Our target was LSm3, a eukaryotic Sm-like protein associated with U6 snRNA. The site lay mostly along its strands, where hydrophobic side chains sat among charged ones.

Here is the target: MSVSEPLNMIKLCLDEKVYVKLRGAREIVGKLHAYDNHCNLVLGDAVETISTVDENNELKTQTKDRPMVYLRGDSVILVANASQ

And here is the starting binder, an antibody Fv: VH: DVQLQESGPSLVKPSQTLSLTCSVTGDSSSAFIPSWIRKFPGNRLEYMGYVFDEENTDYNPSLKSRISITRDTSKNQYYLDLNSVTTEDTATYYCANIAGDYWGQGTLVTVSA VL: DIVLTQSPATLSVTPGNSVSLSCRASQSVDDDLHWYQQKSHESPRLLIKAASTLVSGIPSRFSGSGSGTDFTLSINSVETEDFGMYFCQQDYTLPLTFGGGTKLEIK

Predicted structure:
């Protein structure tokens, strides 16, 4: 991830909803409360979507409410504005 | 390179407010999310909270009614205020970034009558 | 809060031998588990991040493994400078929490 471009977009999203794609088939949407130069993030009122494959080879998705989460920047693949 | 240093009193009386300062030198203070962590006698570590700005701060629920963490970007400092201390607040207090790769040297604060 | 339980509380070891330290989480923390070393009169030092990623400048005799709820820090051929406390820490959710620590002492 380019530090200059993602950081500029992340700064504009402070206090807004963001979509975060993480390594390992995880996605999180939440309100951006904090960030740093390494794309470490704190999200509030977050909803995590986790995709798994069951014993019948069917894709299952589960959601989990996470009131306050810390995300390490080295686990972040993509950050996008989700306020729209 | 970022350096952190705690300062403040080493002795505080019960019921008073414990006030500490973390001074940040080196790279810009925007290089991390500031936090406070303390270590009790017996080697238990406790995250106290972080500060990003006035509207974006988080505190450990165990401390929420007594704690305030603030920052002054013009001075490259951030602060801990812990109200109504008791002897159970005796600990070594560290300033650190939330990611855990920068730590101050720590300051022992004793709460005693 | 996510509780991290470290075992054993104390390990006595002769330098040159290898050890493993355990950290167990009260719920899955994925790989958001980190290991710190703290020697006497020093600040904590990050050794391993994200369960298994060795931090730059940390000797290769340190390694981490595990995911979910069960994590291990391994030290191959312990050196006298390795004496001290070892803590695991999760940052899967706030508040951040630490394990109770394992004291590594020279036998």
């Amino acid at each position: 991830m380019s530090v200059s471009e993602p950081l500029n977009m992340i700064k504009l999203c402070l206090d807004e909803k963001v979509y975060v794609k993480l390594r390992g088939a995880r996605e999180i949407v939440g309100k951006l409360h904090a960030y740093d130069n390494h794309c470490n993030l704190v999200l509030g009122d977050a909803v995590e979507t986790i995709s798994t494959v069951d014993e019948n080879n069917e894709l299952k998705t589960q959601t989990k409410d996470r009131p306050m989460v810390y995300l390490r920047g080295d686990s972040v693949i993509l950050v996008a504005n989700a306020s729209q | 390179d970022v350096q952190l240093q705690e300062s403040g009193p080493s002795l505080v009386k019960p019921s008073q407010t414990l006030s500490l300062t973390c001074s940040v030198t080196g790279d810009s203070s925007s290089a991390f999310i500031p936090s406070w962590i303390r270590k009790f006698p017996g080697n238990r570590l406790e995250y106290m909270g972080y500060v990003f700005d006035e509207e974006n701060t988080d505190y450990n629920p165990s401390l929420k009614s007594r704690i305030s963490i603030t920052r002054d970007t013009s001075k490259n400092q951030y602060y801990l205020d812990l109200n109504s201390v008791t002897t159970e607040d005796t600990a070594t207090y560290y300033c650190a970034n939330i990611a855990g790769d920068y730590w101050g040297q720590g300051t022992l604060v004793t709460v005693s009558a | 809060d996510i509780v991290l339980t470290q075992s054993p509380a104390t390990l006595s070891v002769t330098p040159g031998n290898s050890v493993s330290l355990s950290c167990r989480a009260s719920q899955s923390v994925d790989d958001d588990l980190h290991w710190y070393q703290q020697k006497s009169h020093e600040s904590p030092r990050l050794l391993i991040k994200a369960a298994s990623t060795l931090v730059s400048g940390i000797p290769s005799r340190f390694s981490g493994s595990g995911s979910g709820t069960d994590f291990t820090l391994s030290i191959n051929s312990v050196e006298t400078e390795d004496f001290g406390m070892y803590f695991c820490q999760q940052d899967y959710t706030l508040p951040l929490t630490f394990g109770g620590g394992t004291k590594l002492e020279i036998k």

Every structure and outcome here was a prediction, with no binding experiment behind it. Numbering runs sequentially along each chain. Binder residues are marked heavy or light, and all others belong to the target. A script made each variant from the template, meaning the best design so far, initially the starting Fv.

For this binder, heavy Y50->L + heavy I98->V was predicted to hinder binding severely. The CDR-H2 tyrosine had rested against target A34 and V42, and the CDR-H3 isoleucine against target Y70. With both shortened, no reliable pose emerged, perhaps because too little bulk remained to meet that surface.

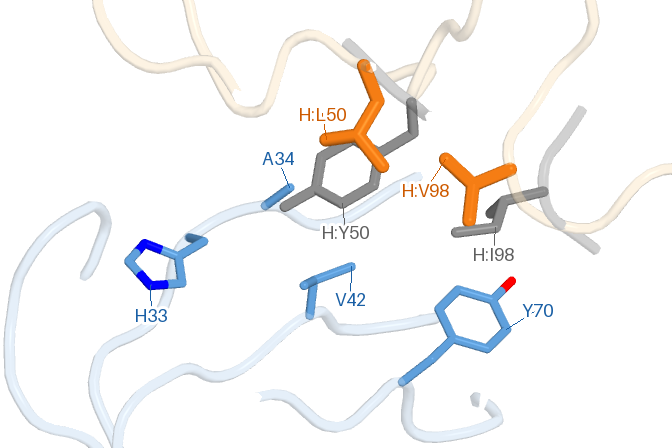
Heavy Y50->L + heavy I98->V near target A34, V42 and Y70, with old side chains gray, new ones orange and target residues blue. Each close-up shows one of several predicted models, with close polar atoms joined by dashes; a bond that most other predictions lack is treated as absent in the text.

A note on heavy Y50->H + heavy A99->D: it greatly weakened predicted affinity. The histidine kept target V42 but lost A34. In CDR-H3, where alanine had grazed target N40 and Y70, aspartate hydrogen-bonded to H38 and N40 but sat near D36. Repulsion between the acids may have outweighed those bonds.

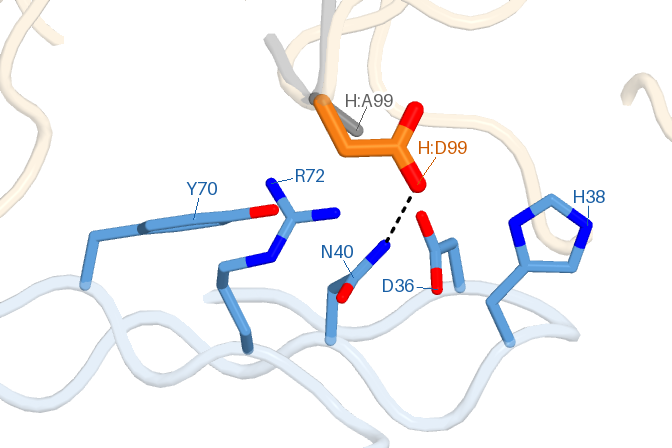
Heavy A99->D near target D36, H38 and N40.

Let's talk about heavy S30->Q + heavy I33->W + heavy F52->L. It badly hurt modelled binding. Heavy S30 had lacked steady contacts, but heavy I33 in CDR-H1 and heavy F52 in CDR-H2 had both covered target A34 and Y35. The variant could not be placed confidently, suggesting that this patch needed shape as well as hydrophobicity.

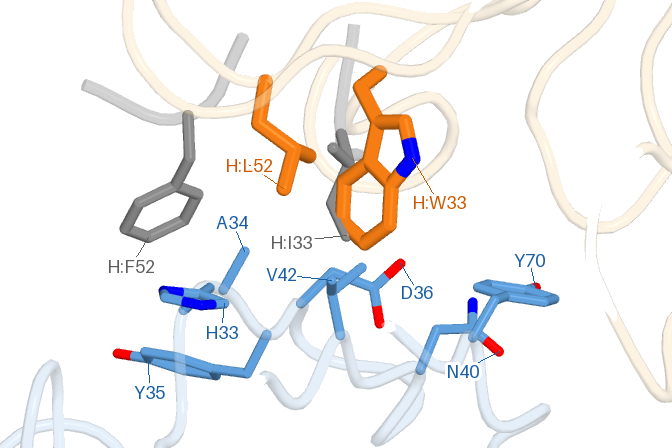
Heavy I33->W + heavy F52->L near target A34 and Y35.

Heavy S30->T + heavy F32->R was predicted to be roughly binding-neutral. In CDR-H1, threonine brushed target D36 and N37, while arginine lay against H38 and hydrogen-bonded to it, where phenylalanine had only skimmed D36. The added contacts brought no clear benefit, so the template stayed.

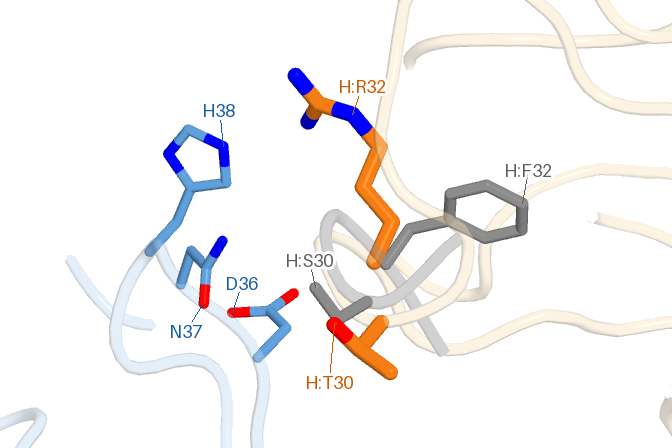
Heavy S30->T + heavy F32->R near target D36, N37 and H38.

As for heavy S30->G + heavy I33->V + heavy D53->G, it sharply weakened computed affinity, leaving no trustworthy pose. Valine shortened the side chain that had met target A34 and Y35. The glycines replaced residues with little target contact, but may have loosened their loops.

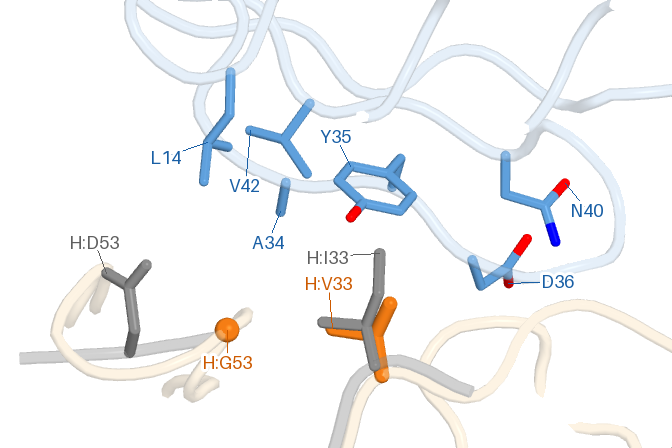
Heavy I33->V + heavy D53->G, laid onto the template's pose, near target L14, A34 and Y35.

Let's turn to heavy A31->H + light D32->Y. It hurt predicted binding. Where alanine had grazed target D36 and N37, histidine leaned on Y35 and N37, with a backbone hydrogen bond to the latter. The CDR-L1 tyrosine, replacing an unengaged aspartate, hydrogen-bonded to target R26. These gains did not explain the decline.

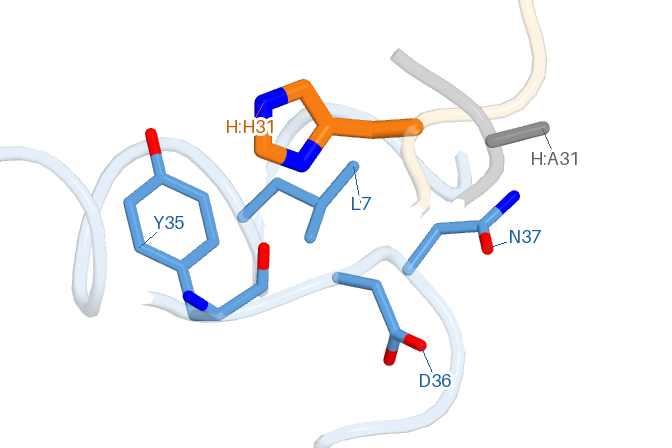
Heavy A31->H near target Y35, D36 and N37.

For this binder, heavy I33->K + heavy I98->Y was expected to hinder binding greatly. The isoleucines had covered target A34, Y35 and Y70, and no dependable pose survived their replacement. Burying lysine's charge or accommodating tyrosine's ring could each have been costly.

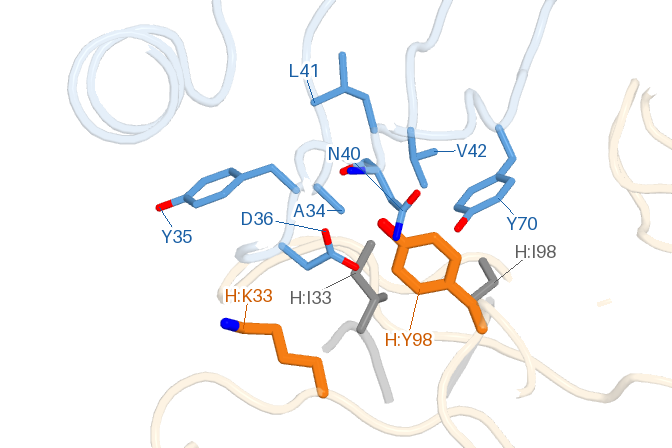
Heavy I33->K + heavy I98->Y, laid onto the template's pose, near target A34, Y35 and Y70.

A note on heavy Y50->F + heavy F52->E + light D32->E: it weakened predicted affinity. Phenylalanine preserved the packing against target A34 and V42. Heavy E52 kept target L14 and A34 but exchanged Y35 for H33, plausibly a poor setting for a charge. Light E32 gained a salt bridge to target R66, while light D30 lost its bridge to R26.

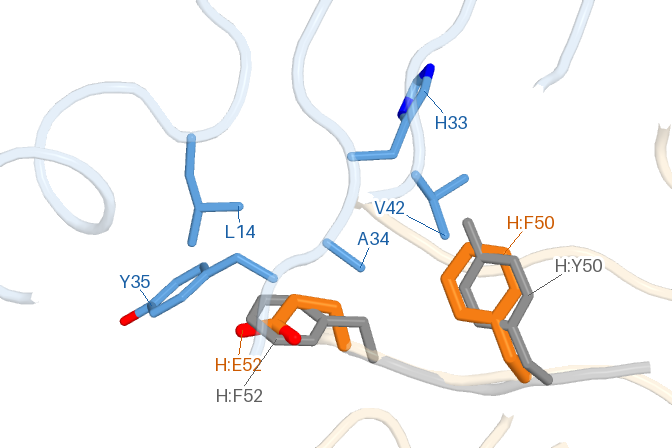
Heavy Y50->F + heavy F52->E near target L14, A34, Y35 and V42.

Let's talk about heavy A31->D + light D32->K + light L96->F. It helped predicted binding, and this variant became the template. Heavy D31 turned a glancing contact with target N37 into a backbone-to-backbone hydrogen bond. Both light positions, previously without steady partners, reached target Y70: lysine bonded to its backbone, and the CDR-L3 phenylalanine settled against it. Meanwhile, heavy Y50 lost target A34, and light T93 and light L94 lost their hydrogen bonds to the target M68 backbone. Aromatic packing around Y70 may have offset those losses, though no edit was tested alone.

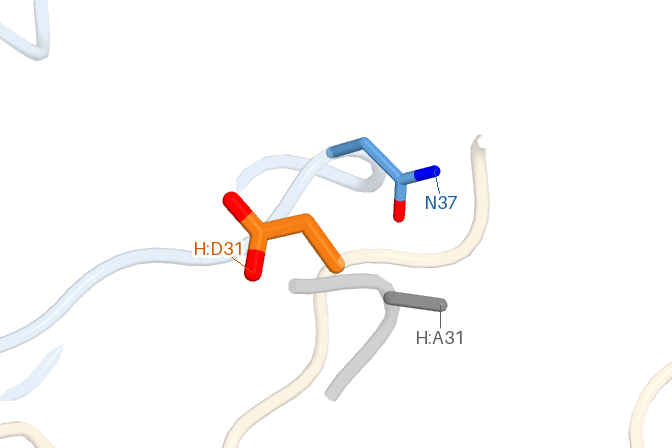
Heavy A31->D near target N37.

On this template, heavy S29->H + heavy F52->V + heavy A99->E was predicted to hinder binding severely, with no reliable pose. Heavy S29 had no steady partner, but heavy F52 had covered target L14, A34 and Y35, and the heavy A99 backbone had bonded to R72. Losing the ring, or again bringing an acid toward target D36, may have been responsible.

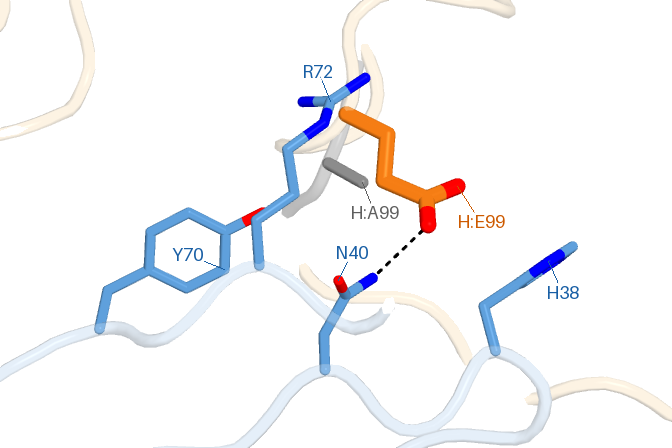
Heavy A99->E near target H38, N40, Y70 and R72.

As for heavy Y50->D + heavy I98->R, it greatly reduced modelled affinity. Side chains that had lain against target V42 and Y70 became charged, and the pose became uncertain. Those surfaces probably offered little compensation for stripping water from a charge.

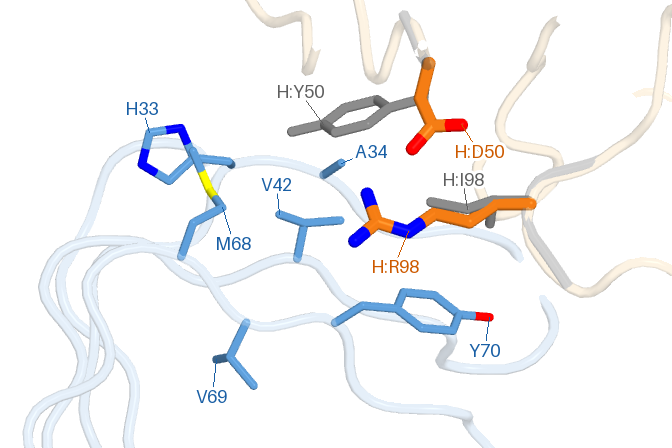
Heavy Y50->D + heavy I98->R, laid onto the template's pose, near target V42 and Y70.

Let's consider heavy F52->Y + heavy D58->N + light D30->S. It badly hurt predicted binding, and no convincing pose remained. Serine could not retain the salt bridge to target R26, and tyrosine added a hydroxyl to the ring that had met L14, A34 and Y35. Either could have mattered; heavy D58 had only brushed target M68.

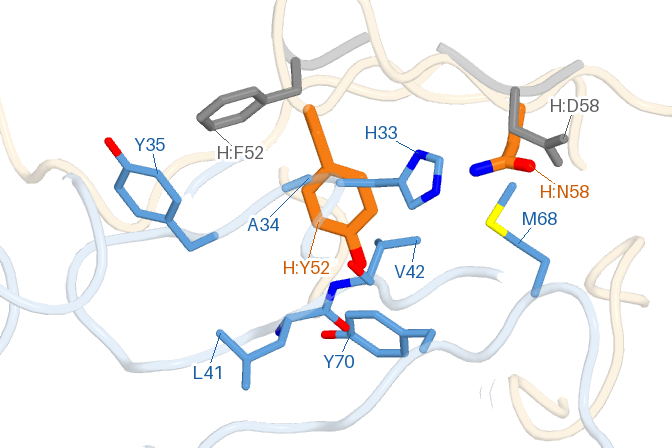
Heavy F52->Y + heavy D58->N, laid onto the template's pose, near target A34, Y35 and M68.

For this binder, heavy Y50->H + light D91->G + light T93->L strongly hindered computed binding. In CDR-L3, light D91 had nestled against target Y70 and formed a salt bridge with R72, while light T93 had hardly reached R66. With the new pose unresolved, losing that bridge was one plausible cause, and disturbing heavy Y50's contact with V42 another.

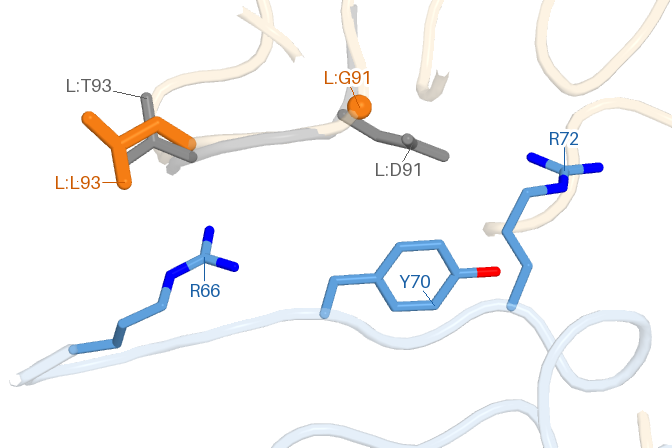
Light D91->G + light T93->L, laid onto the template's pose, near target R66, Y70 and R72.

A note on heavy Y50->R + light D30->T + light D91->N: it sharply weakened predicted affinity. The variant removed the acids paired with target R26 and R72 and put a charge where tyrosine had met V42. It could not be placed with confidence, consistent with a poorer electrostatic match.

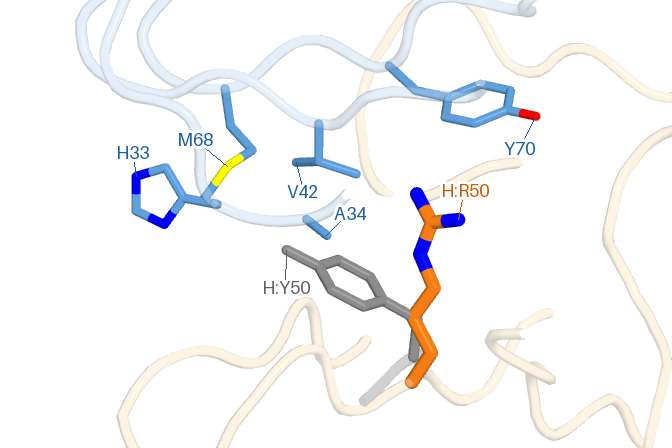
Heavy Y50->R, laid onto the template's pose, near target A34, V42 and M68.

Let's talk about heavy S29->I + heavy F52->Y. It hurt modelled binding. Heavy position 29 still had no steady contact, while tyrosine kept target L14, A34 and Y35 and added a hydrogen bond to the Y35 backbone. The contacts left this loss unexplained.

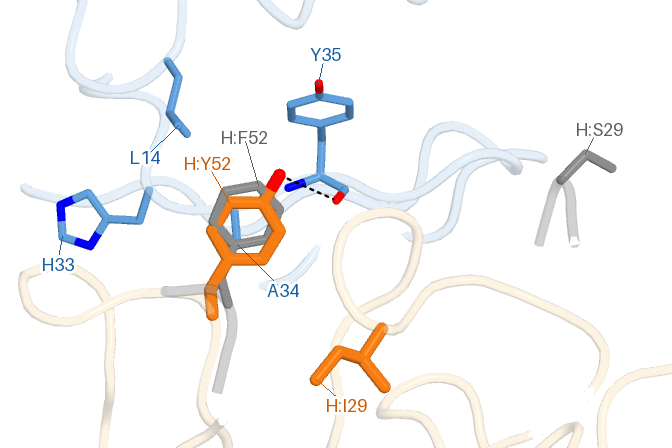
Heavy S29->I + heavy F52->Y near target L14, A34 and Y35.

Heavy D31->Q + heavy F32->I + light K49->R was predicted to hinder binding greatly. Glutamine retained the backbone bond to target N37 and added packing against Y35 and D36, while isoleucine, like its predecessor, skimmed D36. The framework arginine kept the salt bridge to target D74 but approached R72, possibly causing repulsion. Elsewhere, new heavy-chain hydrogen bonds reached target D36 and H38, but light K32 lost its bond to Y70 and light Y92 its packing against R66.

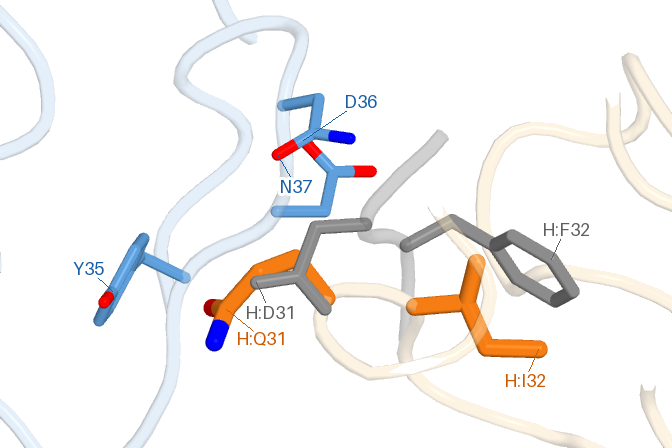
Heavy D31->Q + heavy F32->I near target Y35, D36 and N37.

As for heavy E55->R + heavy N56->H, it improved predicted affinity, and both CDR-H2 edits were kept. The glutamate had sat near target D15, whereas arginine made no steady contact. Histidine preserved asparagine's hydrogen bonding to D15 and gave up that to H33, but extended its packing from H33 to L14 and D15. Light K32 lost its bond to target Y70. Relieved repulsion, broader packing or both may explain the gain.

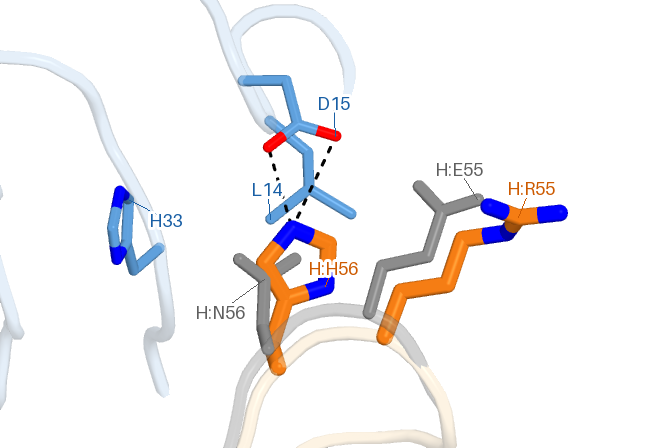
Heavy E55->R + heavy N56->H near target L14, D15 and H33.

That variant was the best overall, carrying heavy A31->D + heavy E55->R + heavy N56->H + light D32->K + light L96->F. It was predicted to bind far better than the start, with a confidently modelled interface.

Here is its sequence: VH: DVQLQESGPSLVKPSQTLSLTCSVTGDSSSDFIPSWIRKFPGNRLEYMGYVFDERHTDYNPSLKSRISITRDTSKNQYYLDLNSVTTEDTATYYCANIAGDYWGQGTLVTVSA VL: DIVLTQSPATLSVTPGNSVSLSCRASQSVDDKLHWYQQKSHESPRLLIKAASTLVSGIPSRFSGSGSGTDFTLSINSVETEDFGMYFCQQDYTLPFTFGGGTKLEIK

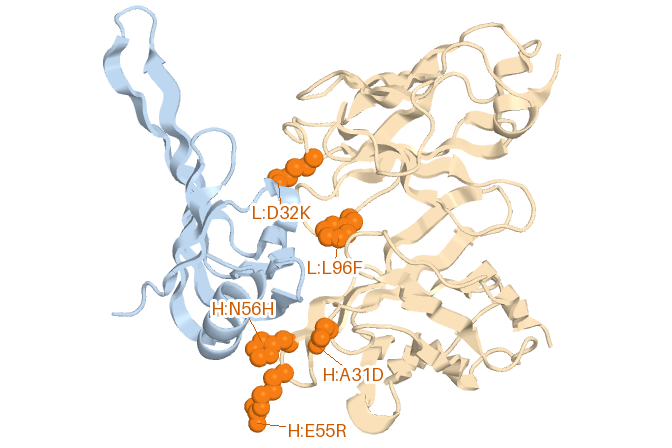
The final complex, with the target pale blue, the binder pale orange and side chains that differ from the start as orange spheres.

So what did this target want? The predictions favored a fitted hydrophobic center: heavy I33 and heavy F52 over target A34 and Y35, heavy Y50 against V42, and heavy I98 with aromatic light F96 against Y70. Around it they favored complementary charges, with acids at light 30 and light 91 for target R26 and R72, and lysine at light 49 for D74. Near target D15, they preferred histidine at heavy 56 with no acid at heavy 55. Backbone bonds from heavy D31 and heavy A99, light Y92 against target K64 and R66, and light L94 against M68 completed the interface.

Because edits came in groups, each preference remained an inference. The predictions argued against resizing or charging the central heavy-chain side chains, putting an acid at heavy 99, or removing the paired light-chain acids, and extra hydrogen bonds were no guarantee of better predicted binding.